# A nanobody against an ArnR1-like winged helix-turn-helix protein

The target, an ArnR1-like winged helix-turn-helix domain-containing protein: MLLTEFEKTILLSLFILAKGSTRRSVKLELLLSKFPIRHRKMVKQYLEGLVKGGYLSRKGDSFSINNDALKVISNYLVKGPRARL

The starting nanobody: QVQLQESGGGLVQAGGSLRLSCAASGSTSSMLIAGWYRQAPGKQRELVAVIAAGVTYYADSVKGRFTISRDNAKNTVYLQMDSLRPEDTAVYYCNAFLEGRDGRDYWGQGTQVTVSS

Predicted structure:
Amino acid sequence: MLLTEFEKTILLSLFILAKGSTRRSVKLELLLSKFPIRHRKMVKQYLEGLVKGGYLSRKGDSFSINNDALKVISNYLVKGPRARL
Amino acid sequence: QVQLQESGGGLVQAGGSLRLSCAASGSTSSMLIAGWYRQAPGKQRELVAVIAAGVTYYADSVKGRFTISRDNAKNTVYLQMDSLRPEDTAVYYCNAFLEGRDGRDYWGQGTQVTVSS
């Protein structure tokens, strides 16, 4: 399944903010602070889709990447943008 | 139409510094993800640094020595390289995804960095 470039941006941002850990949660407010204000509604919508799609776990107002997201992100980091995310 | 152009490469002595720039032209779209990769002769291309939405990631081999940054107004990403070592010798490539739903990545042509001992 191919993710949009914006979804990949969100996953990578969460990965970095969580210091690569699937057990570290990132608060929504912290994630949103990294995006321009005009994108923040779209980020919220994509986050809901990423949880439903099985890439993120939600706990209250926090999100953590799971192993499926980690696999996508690590392929990107090793092979560059042409690697599947 | 959209092109990325690296600049700032060259020859430098070990311990020296260089600053690479990568500017996007032909588009007003913002860079969503931008990064630097490098390839030494006979080796696979490897990630050096990436910036996404104001957060940065570095390969272990460059942490503490290299800094990626971005100027959104100029649609430009930078790589400040300090404490250079001969092992940093490579062609450095800029890569960016620009804002768009079916966003295509773009690559620069590369700039040579050579670090002499």

The site combined a largely hydrophobic helical face of the target (Phe6, Thr9, Leu12, Ile16, Leu17), the stretch from Lys34 to His39, and the C-terminal segment from Tyr76 to Pro81. The nanobody met it with all three CDRs and part of its framework. Numbering is sequential along each chain, with no antibody scheme applied.

Every structure and outcome here was computed, and none was measured at the bench. Each mutant of the binder was compared with its parent, the best design up to that point.

## CDR1 and CDR2 on the helical face

The first mutant combined I33Q and A53Q. The binder's Ile33, in CDR1, had rested on the target's Thr9 and Tyr76, and its Ala53, in CDR2, on Lys34 and Phe35. With both introduced, predicted binding declined sharply. No reliable complex emerged. Polar amides may have suited these greasy spots poorly, but the two mutations could not be judged separately.

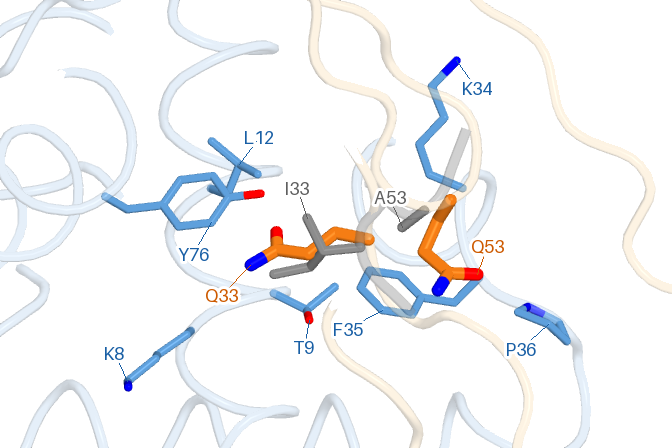
I33Q and A53Q near the target's Thr9, Lys34, Phe35 and Tyr76, with old side chains gray, new ones orange and target residues blue. Throughout, dashed lines are the polar contacts of just the one model drawn; the description keeps to bonds found in a majority of the models.

Y57N replaced a CDR2 tyrosine that lay against the target's Phe15, Ile16 and Leu77. Its effect on computed binding was a large reduction, and the mutant could not be placed with confidence. A short, polar asparagine probably could not cover this hydrophobic patch as the ring had.

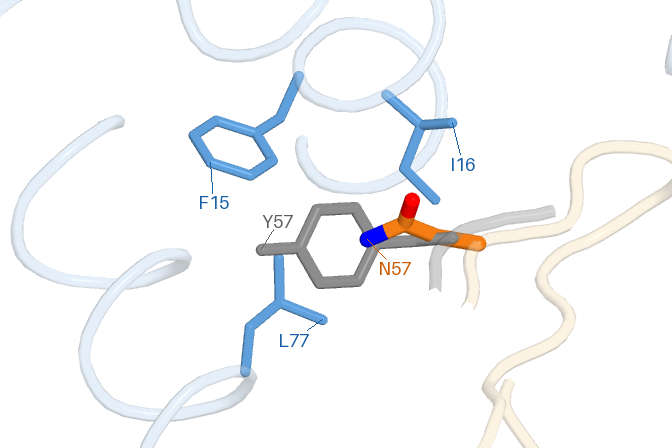
Y57N with the target's Phe15, Ile16 and Leu77.

A52V enlarged a CDR2 alanine that touched the target's Leu12. Against the parent, this mutant lost on predicted affinity. The valine reached Thr9 as well as Leu12, but the binder's Val50, Val55 and Tyr57 came away from the target's Leu12, Ser13 and Phe15, respectively. The extra bulk seems to have propped the loop off the helix.

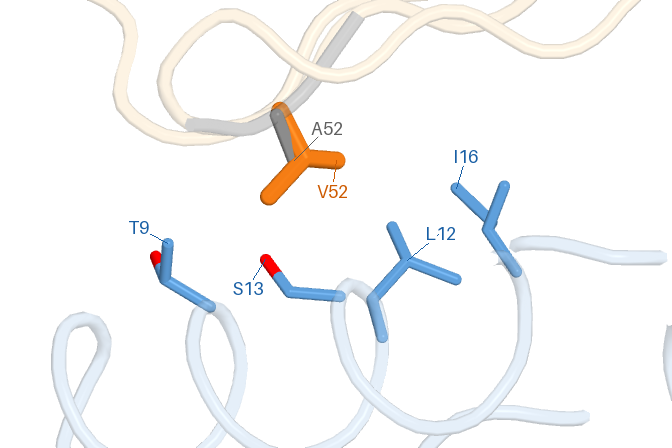
A52V with the target's Thr9, Leu12, Ser13 and Ile16.

V55H altered the CDR2 valine nestled among the target's Ser13, Ile16, Leu17 and Lys34. It lowered modelled affinity steeply, leaving no dependable binding mode. The hollow probably suited a compact, nonpolar group better than a polar ring.

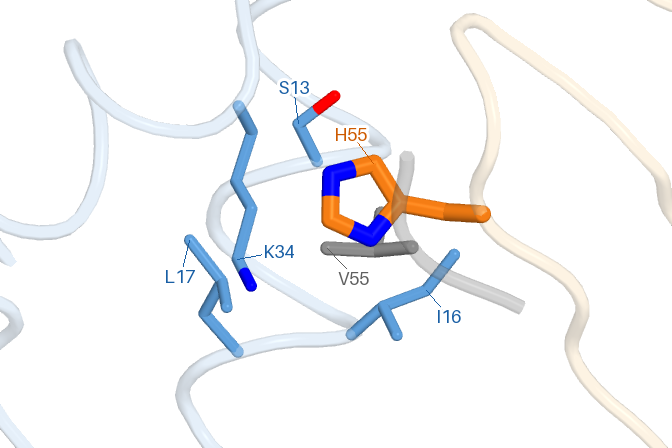
V55H among the target's Ser13, Ile16, Leu17 and Lys34.

## CDR2 and the middle of CDR3

A53F came with G103H. The binder's Ala53 sat by the target's Lys34 and Phe35, while Gly103, in CDR3, only grazed Glu5. When the pair was introduced, predicted binding improved, and this mutant became the parent. Phe53 spread across the target's Thr9, Phe35, Pro36 and His39, and His103 met Thr4, although the binder's Ala52 left Leu12. An aromatic ring plausibly filled space that alanine had left empty, but the gain belonged to the pair.

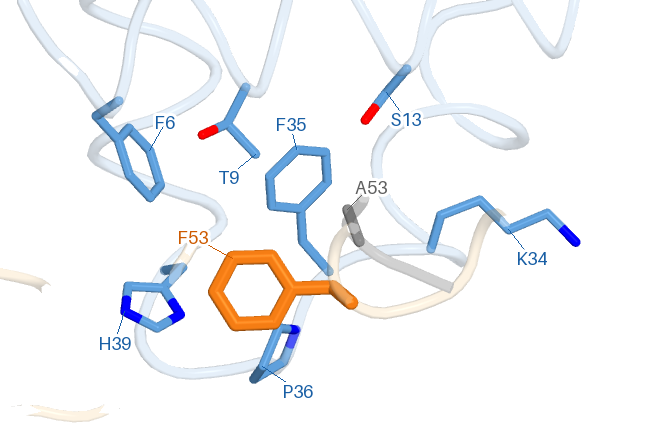
A53F with the target's Phe6, Thr9, Phe35, Pro36 and His39.

The next mutant carried Y57R and N95Q. The binder's Tyr57 still covered the target's Phe15, Ile16 and Leu77, and Asn95, at the base of CDR3, touched Pro81. The computed effect was a severe reduction in binding, with no trustworthy complex. Putting a charge on the hydrophobic patch was a likely cause, given Y57N, though the longer glutamine may have contributed.

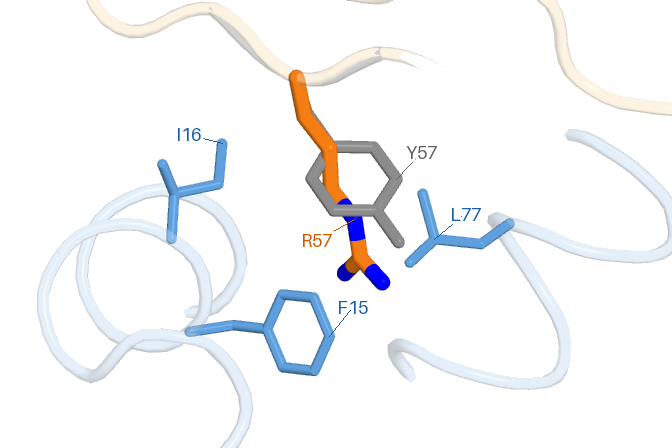
Y57R, laid onto the parent's pose, with the target's Phe15, Ile16 and Leu77.

F53G and H103G removed the binder side chains that met the target's Thr9, Phe35, Pro36 and His39 on one side and Thr4 on the other. This mutant lost to the parent on predicted affinity. Gly53 only skimmed the surface. The backbones of Gly103 and Ala52 hydrogen-bonded to the target's Glu5 and Ser13, respectively, and Ala52 regained Leu12, but these apparently did not replace the lost packing. Once again, positions 53 and 103 had changed together.

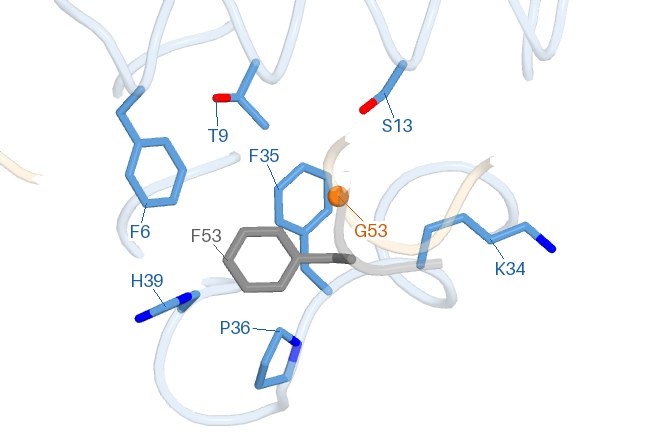
F53G with the target's Thr9, Ser13, Lys34 and Phe35.

V55E put an acid in place of the valine lodged among the target's Ser13, Ile16, Leu17 and Lys34. With the parent as the baseline, it lowered expected affinity drastically, and no convincing complex formed. Although Lys34 offered a possible partner, burying a carboxylate beside Ile16 and Leu17 was probably too costly. As with histidine, the replacement was both larger and more polar than valine.

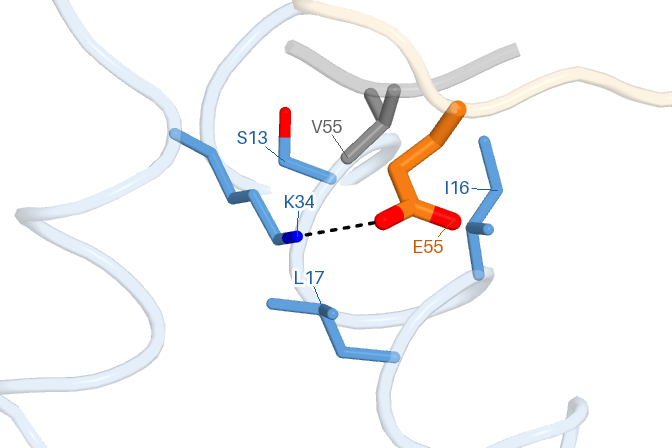
V55E among the target's Ser13, Ile16, Leu17 and Lys34.

D102N neutralized a CDR3 aspartate that brushed the target's Glu5. Predicted binding improved, and the mutation was kept in the new parent. Asn102 now lay against the target's Thr4, a contact that the binder's His103 gave up. Asparagine is nearly the same shape as aspartate, so relief of repulsion from Glu5 was the simplest explanation.

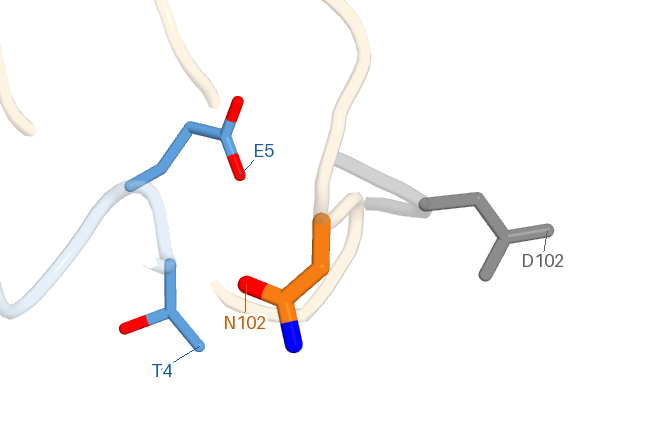
D102N beside the target's Thr4 and Glu5.

## Around the edges of the site

L32W and N95Y brought in two aromatics. The binder's Leu32, in CDR1, had leaned on the target's Glu5 and Phe6, while Asn95 by now made only glancing contact with Tyr76. The result was a large reduction in modelled binding, without a credible pose. Either ring could have crowded the interface.

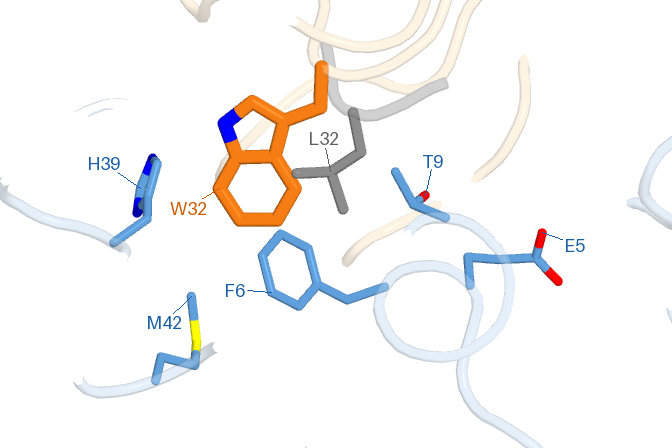
L32W with the target's Glu5, Phe6, Thr9, His39 and Met42.

T56M changed a CDR2 threonine at the fringe of the target's Ile16. The mutant roughly tied with the parent on predicted affinity and was not carried forward. Methionine made no more of Ile16 than threonine had, suggesting that this side chain pointed mostly toward solvent.

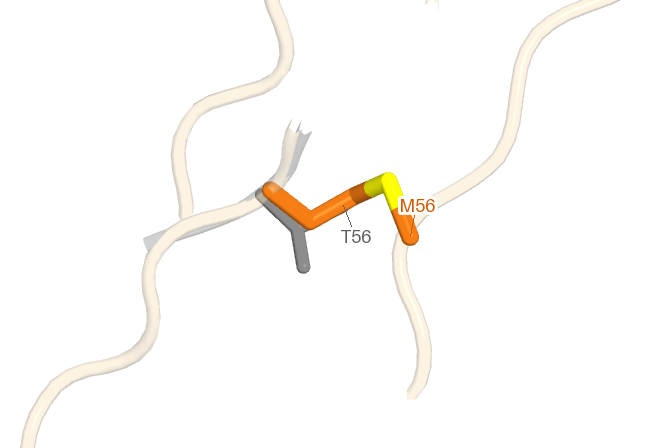
T56M, with no target residue close enough to be drawn.

## The base of CDR3 and its neighbors

F97V shrank a CDR3 phenylalanine lying between the target's Glu5 and Tyr76. It lowered computed affinity. Valine kept Glu5 and traded Tyr76 for Pro81. The binder's Tyr37 gained a hydrogen bond to the target's Gly80 backbone and His103 reached Glu5, but Ile33 and Phe53 both lost Thr9, and Asn102 lost Thr4. The short, β-branched side chain may have let the binder settle away from the N-terminal helix.

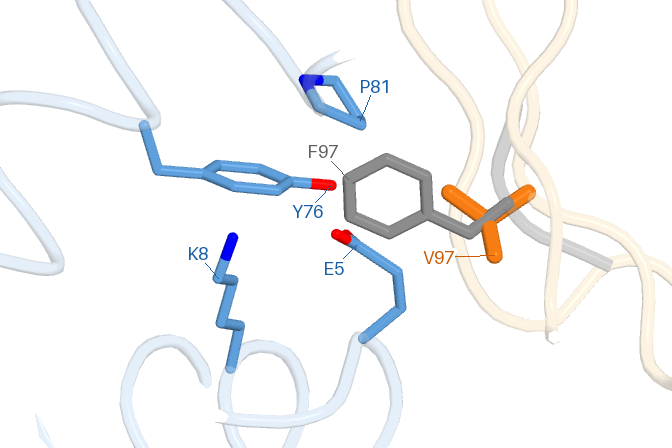
F97V with the target's Glu5, Lys8, Tyr76 and Pro81.

N95K placed a long, charged side chain where the binder's asparagine had just skirted the target's Tyr76. Predicted binding declined sharply. The lysine did lie against Tyr76, but the whole binder shifted. Its Phe53 picked up the target's Phe6, Asn102 left Thr4, and Ser30 and Glu99 lost their hydrogen bonds to Arg38 and His39, respectively. Lysine probably could not be accommodated in the original pose.

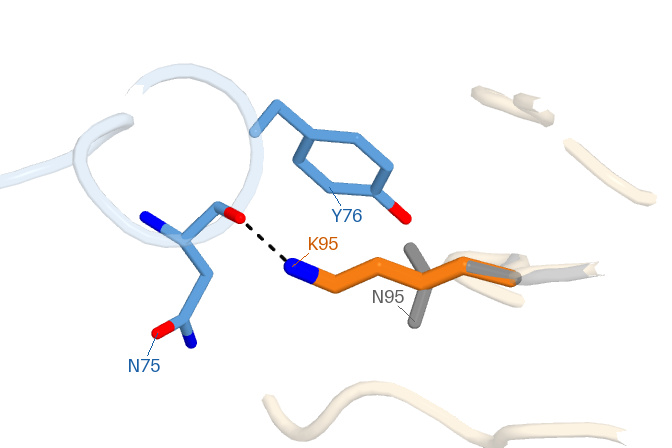
N95K near the target's Asn75 and Tyr76, with the parent laid onto the new pose.

F97L put leucine in place of the binder's ring between the target's Glu5 and Tyr76. Its effect on computed binding was an improvement, and it became the parent. Leu97 lay along Glu5 and Lys8. The framework's Tyr37 settled against the target's Tyr76 and hydrogen-bonded to its backbone, while the binder's Leu32 reached Thr9. The gain came even though the binder's Ser30 and Glu99 lost their polar links to the target's Arg38 and His39, including a salt bridge. Leucine may have kept the reach toward the helix that valine lacked, while leaving more room around Tyr76 than phenylalanine did.

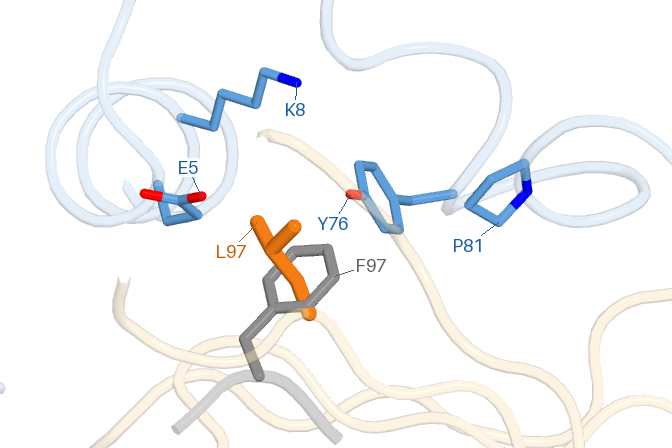
F97L with the target's Glu5, Lys8, Tyr76 and Pro81.

N95W enlarged the binder's Asn95, which in this parent again touched the target's Pro81. The mutant lost heavily on predicted affinity and had no well-defined pose. Every replacement tried here was larger than asparagine, and both lysine and tryptophan were damaging alone, which pointed to a shortage of space.

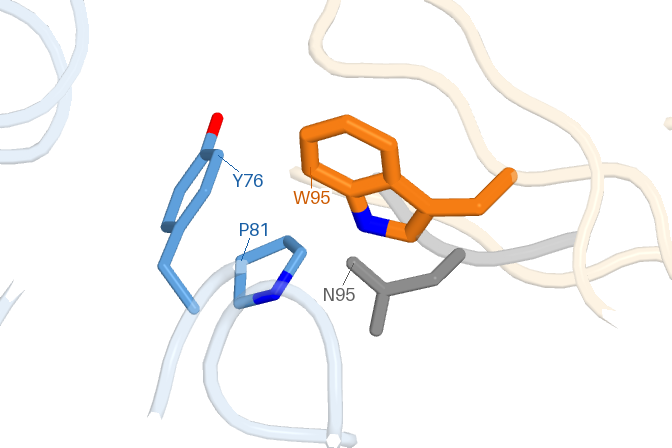
N95W with the target's Tyr76 and Pro81.

Y57V was paired with D105V. The binder's Tyr57 covered the target's Ile16 and Leu77, and Asp105, in CDR3, hydrogen-bonded to Tyr76 while touching both it and Pro81. The pair lowered modelled affinity greatly, and no reliable complex was obtained. Valine could supply neither the ring's breadth nor the hydrogen bond, and either loss might have been responsible.

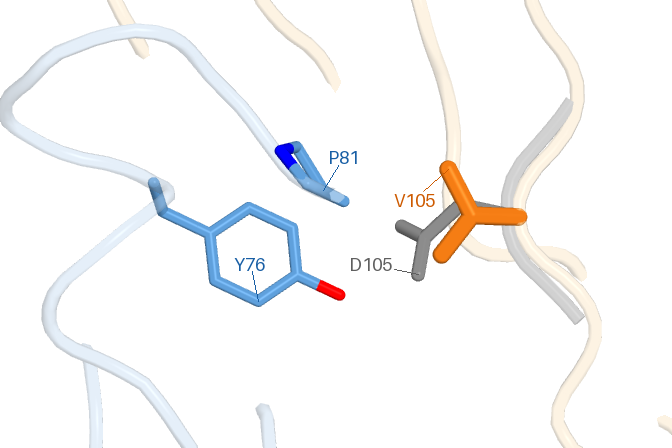
D105V, laid onto the parent's pose, with the target's Tyr76 and Pro81.

I33F came with G100D. The binder's Ile33 was tucked among the target's Thr9, Leu12 and Tyr76, and Gly100, in CDR3, lay lightly against Glu5. With both introduced, predicted binding fell steeply and the pose became uncertain. The ring may have overfilled its pocket, or the aspartate may have repelled Glu5 or strained the loop.

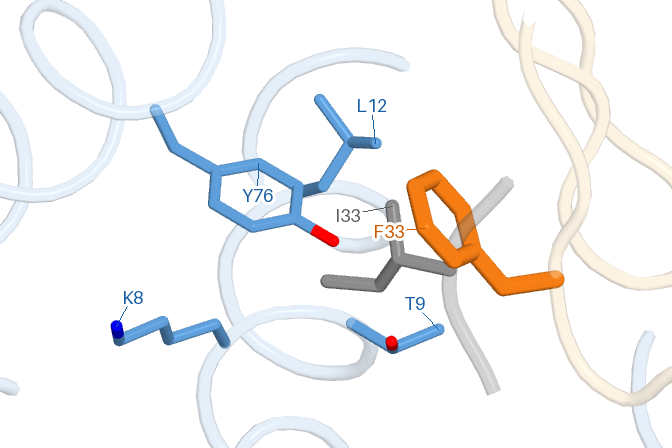
I33F among the target's Lys8, Thr9, Leu12 and Tyr76.

## What the target wants from a binder

The best design carried A53F, F97L, D102N and G103H, and was predicted to bind far better than the start, with a confidently modelled interface.

Its sequence: QVQLQESGGGLVQAGGSLRLSCAASGSTSSMLIAGWYRQAPGKQRELVAVIAFGVTYYADSVKGRFTISRDNAKNTVYLQMDSLRPEDTAVYYCNALLEGRNHRDYWGQGTQVTVSS

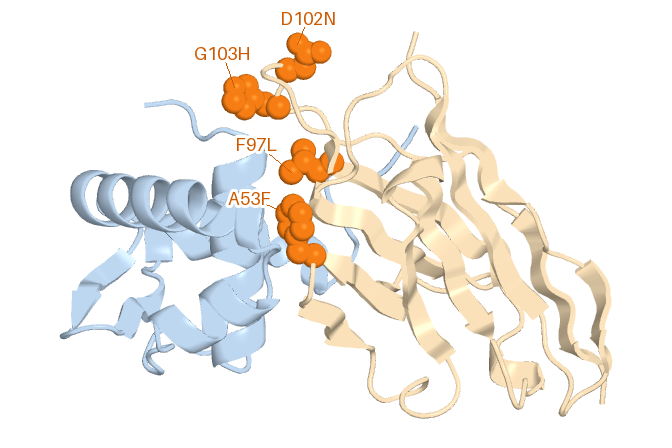
The final complex, with the target pale blue, the binder pale orange and the side chains that differ from the start as orange spheres.

The predictions favored a close hydrophobic fit from CDR2. That meant a compact, nonpolar Val55 by the target's Ile16 and Leu17, a broad Tyr57 over Ile16 and Leu77, and a small Ala52. Phe53, against the target's Phe6, Thr9, Phe35, Pro36 and His39, was favored jointly with His103, which ended up beside Leu2, Leu3 and Glu5. In CDR1, the aliphatic Leu32 and Ile33 covered the target's N-terminal helix, though neither was changed alone.

In CDR3, the predictions preferred leucine at 97 to phenylalanine or valine, neutral asparagine to aspartate at 102 near the target's Glu5, and the small Asn95 near Pro81. The binder's Asp105 and framework residues Tyr37, Arg45, Leu47 and Trp107 held the target's Tyr76 to Pro81 segment through packing and hydrogen bonds, although their individual contributions were untested.

The changes to avoid, by these predictions, were larger polar or charged groups at 55, loss of the ring at 57, extra bulk at 52 or 95, and probably acids facing the target's Glu5. Position 56 tolerated methionine without benefit, and the polar links to the target's Arg38 and His39 appeared expendable when packing improved elsewhere.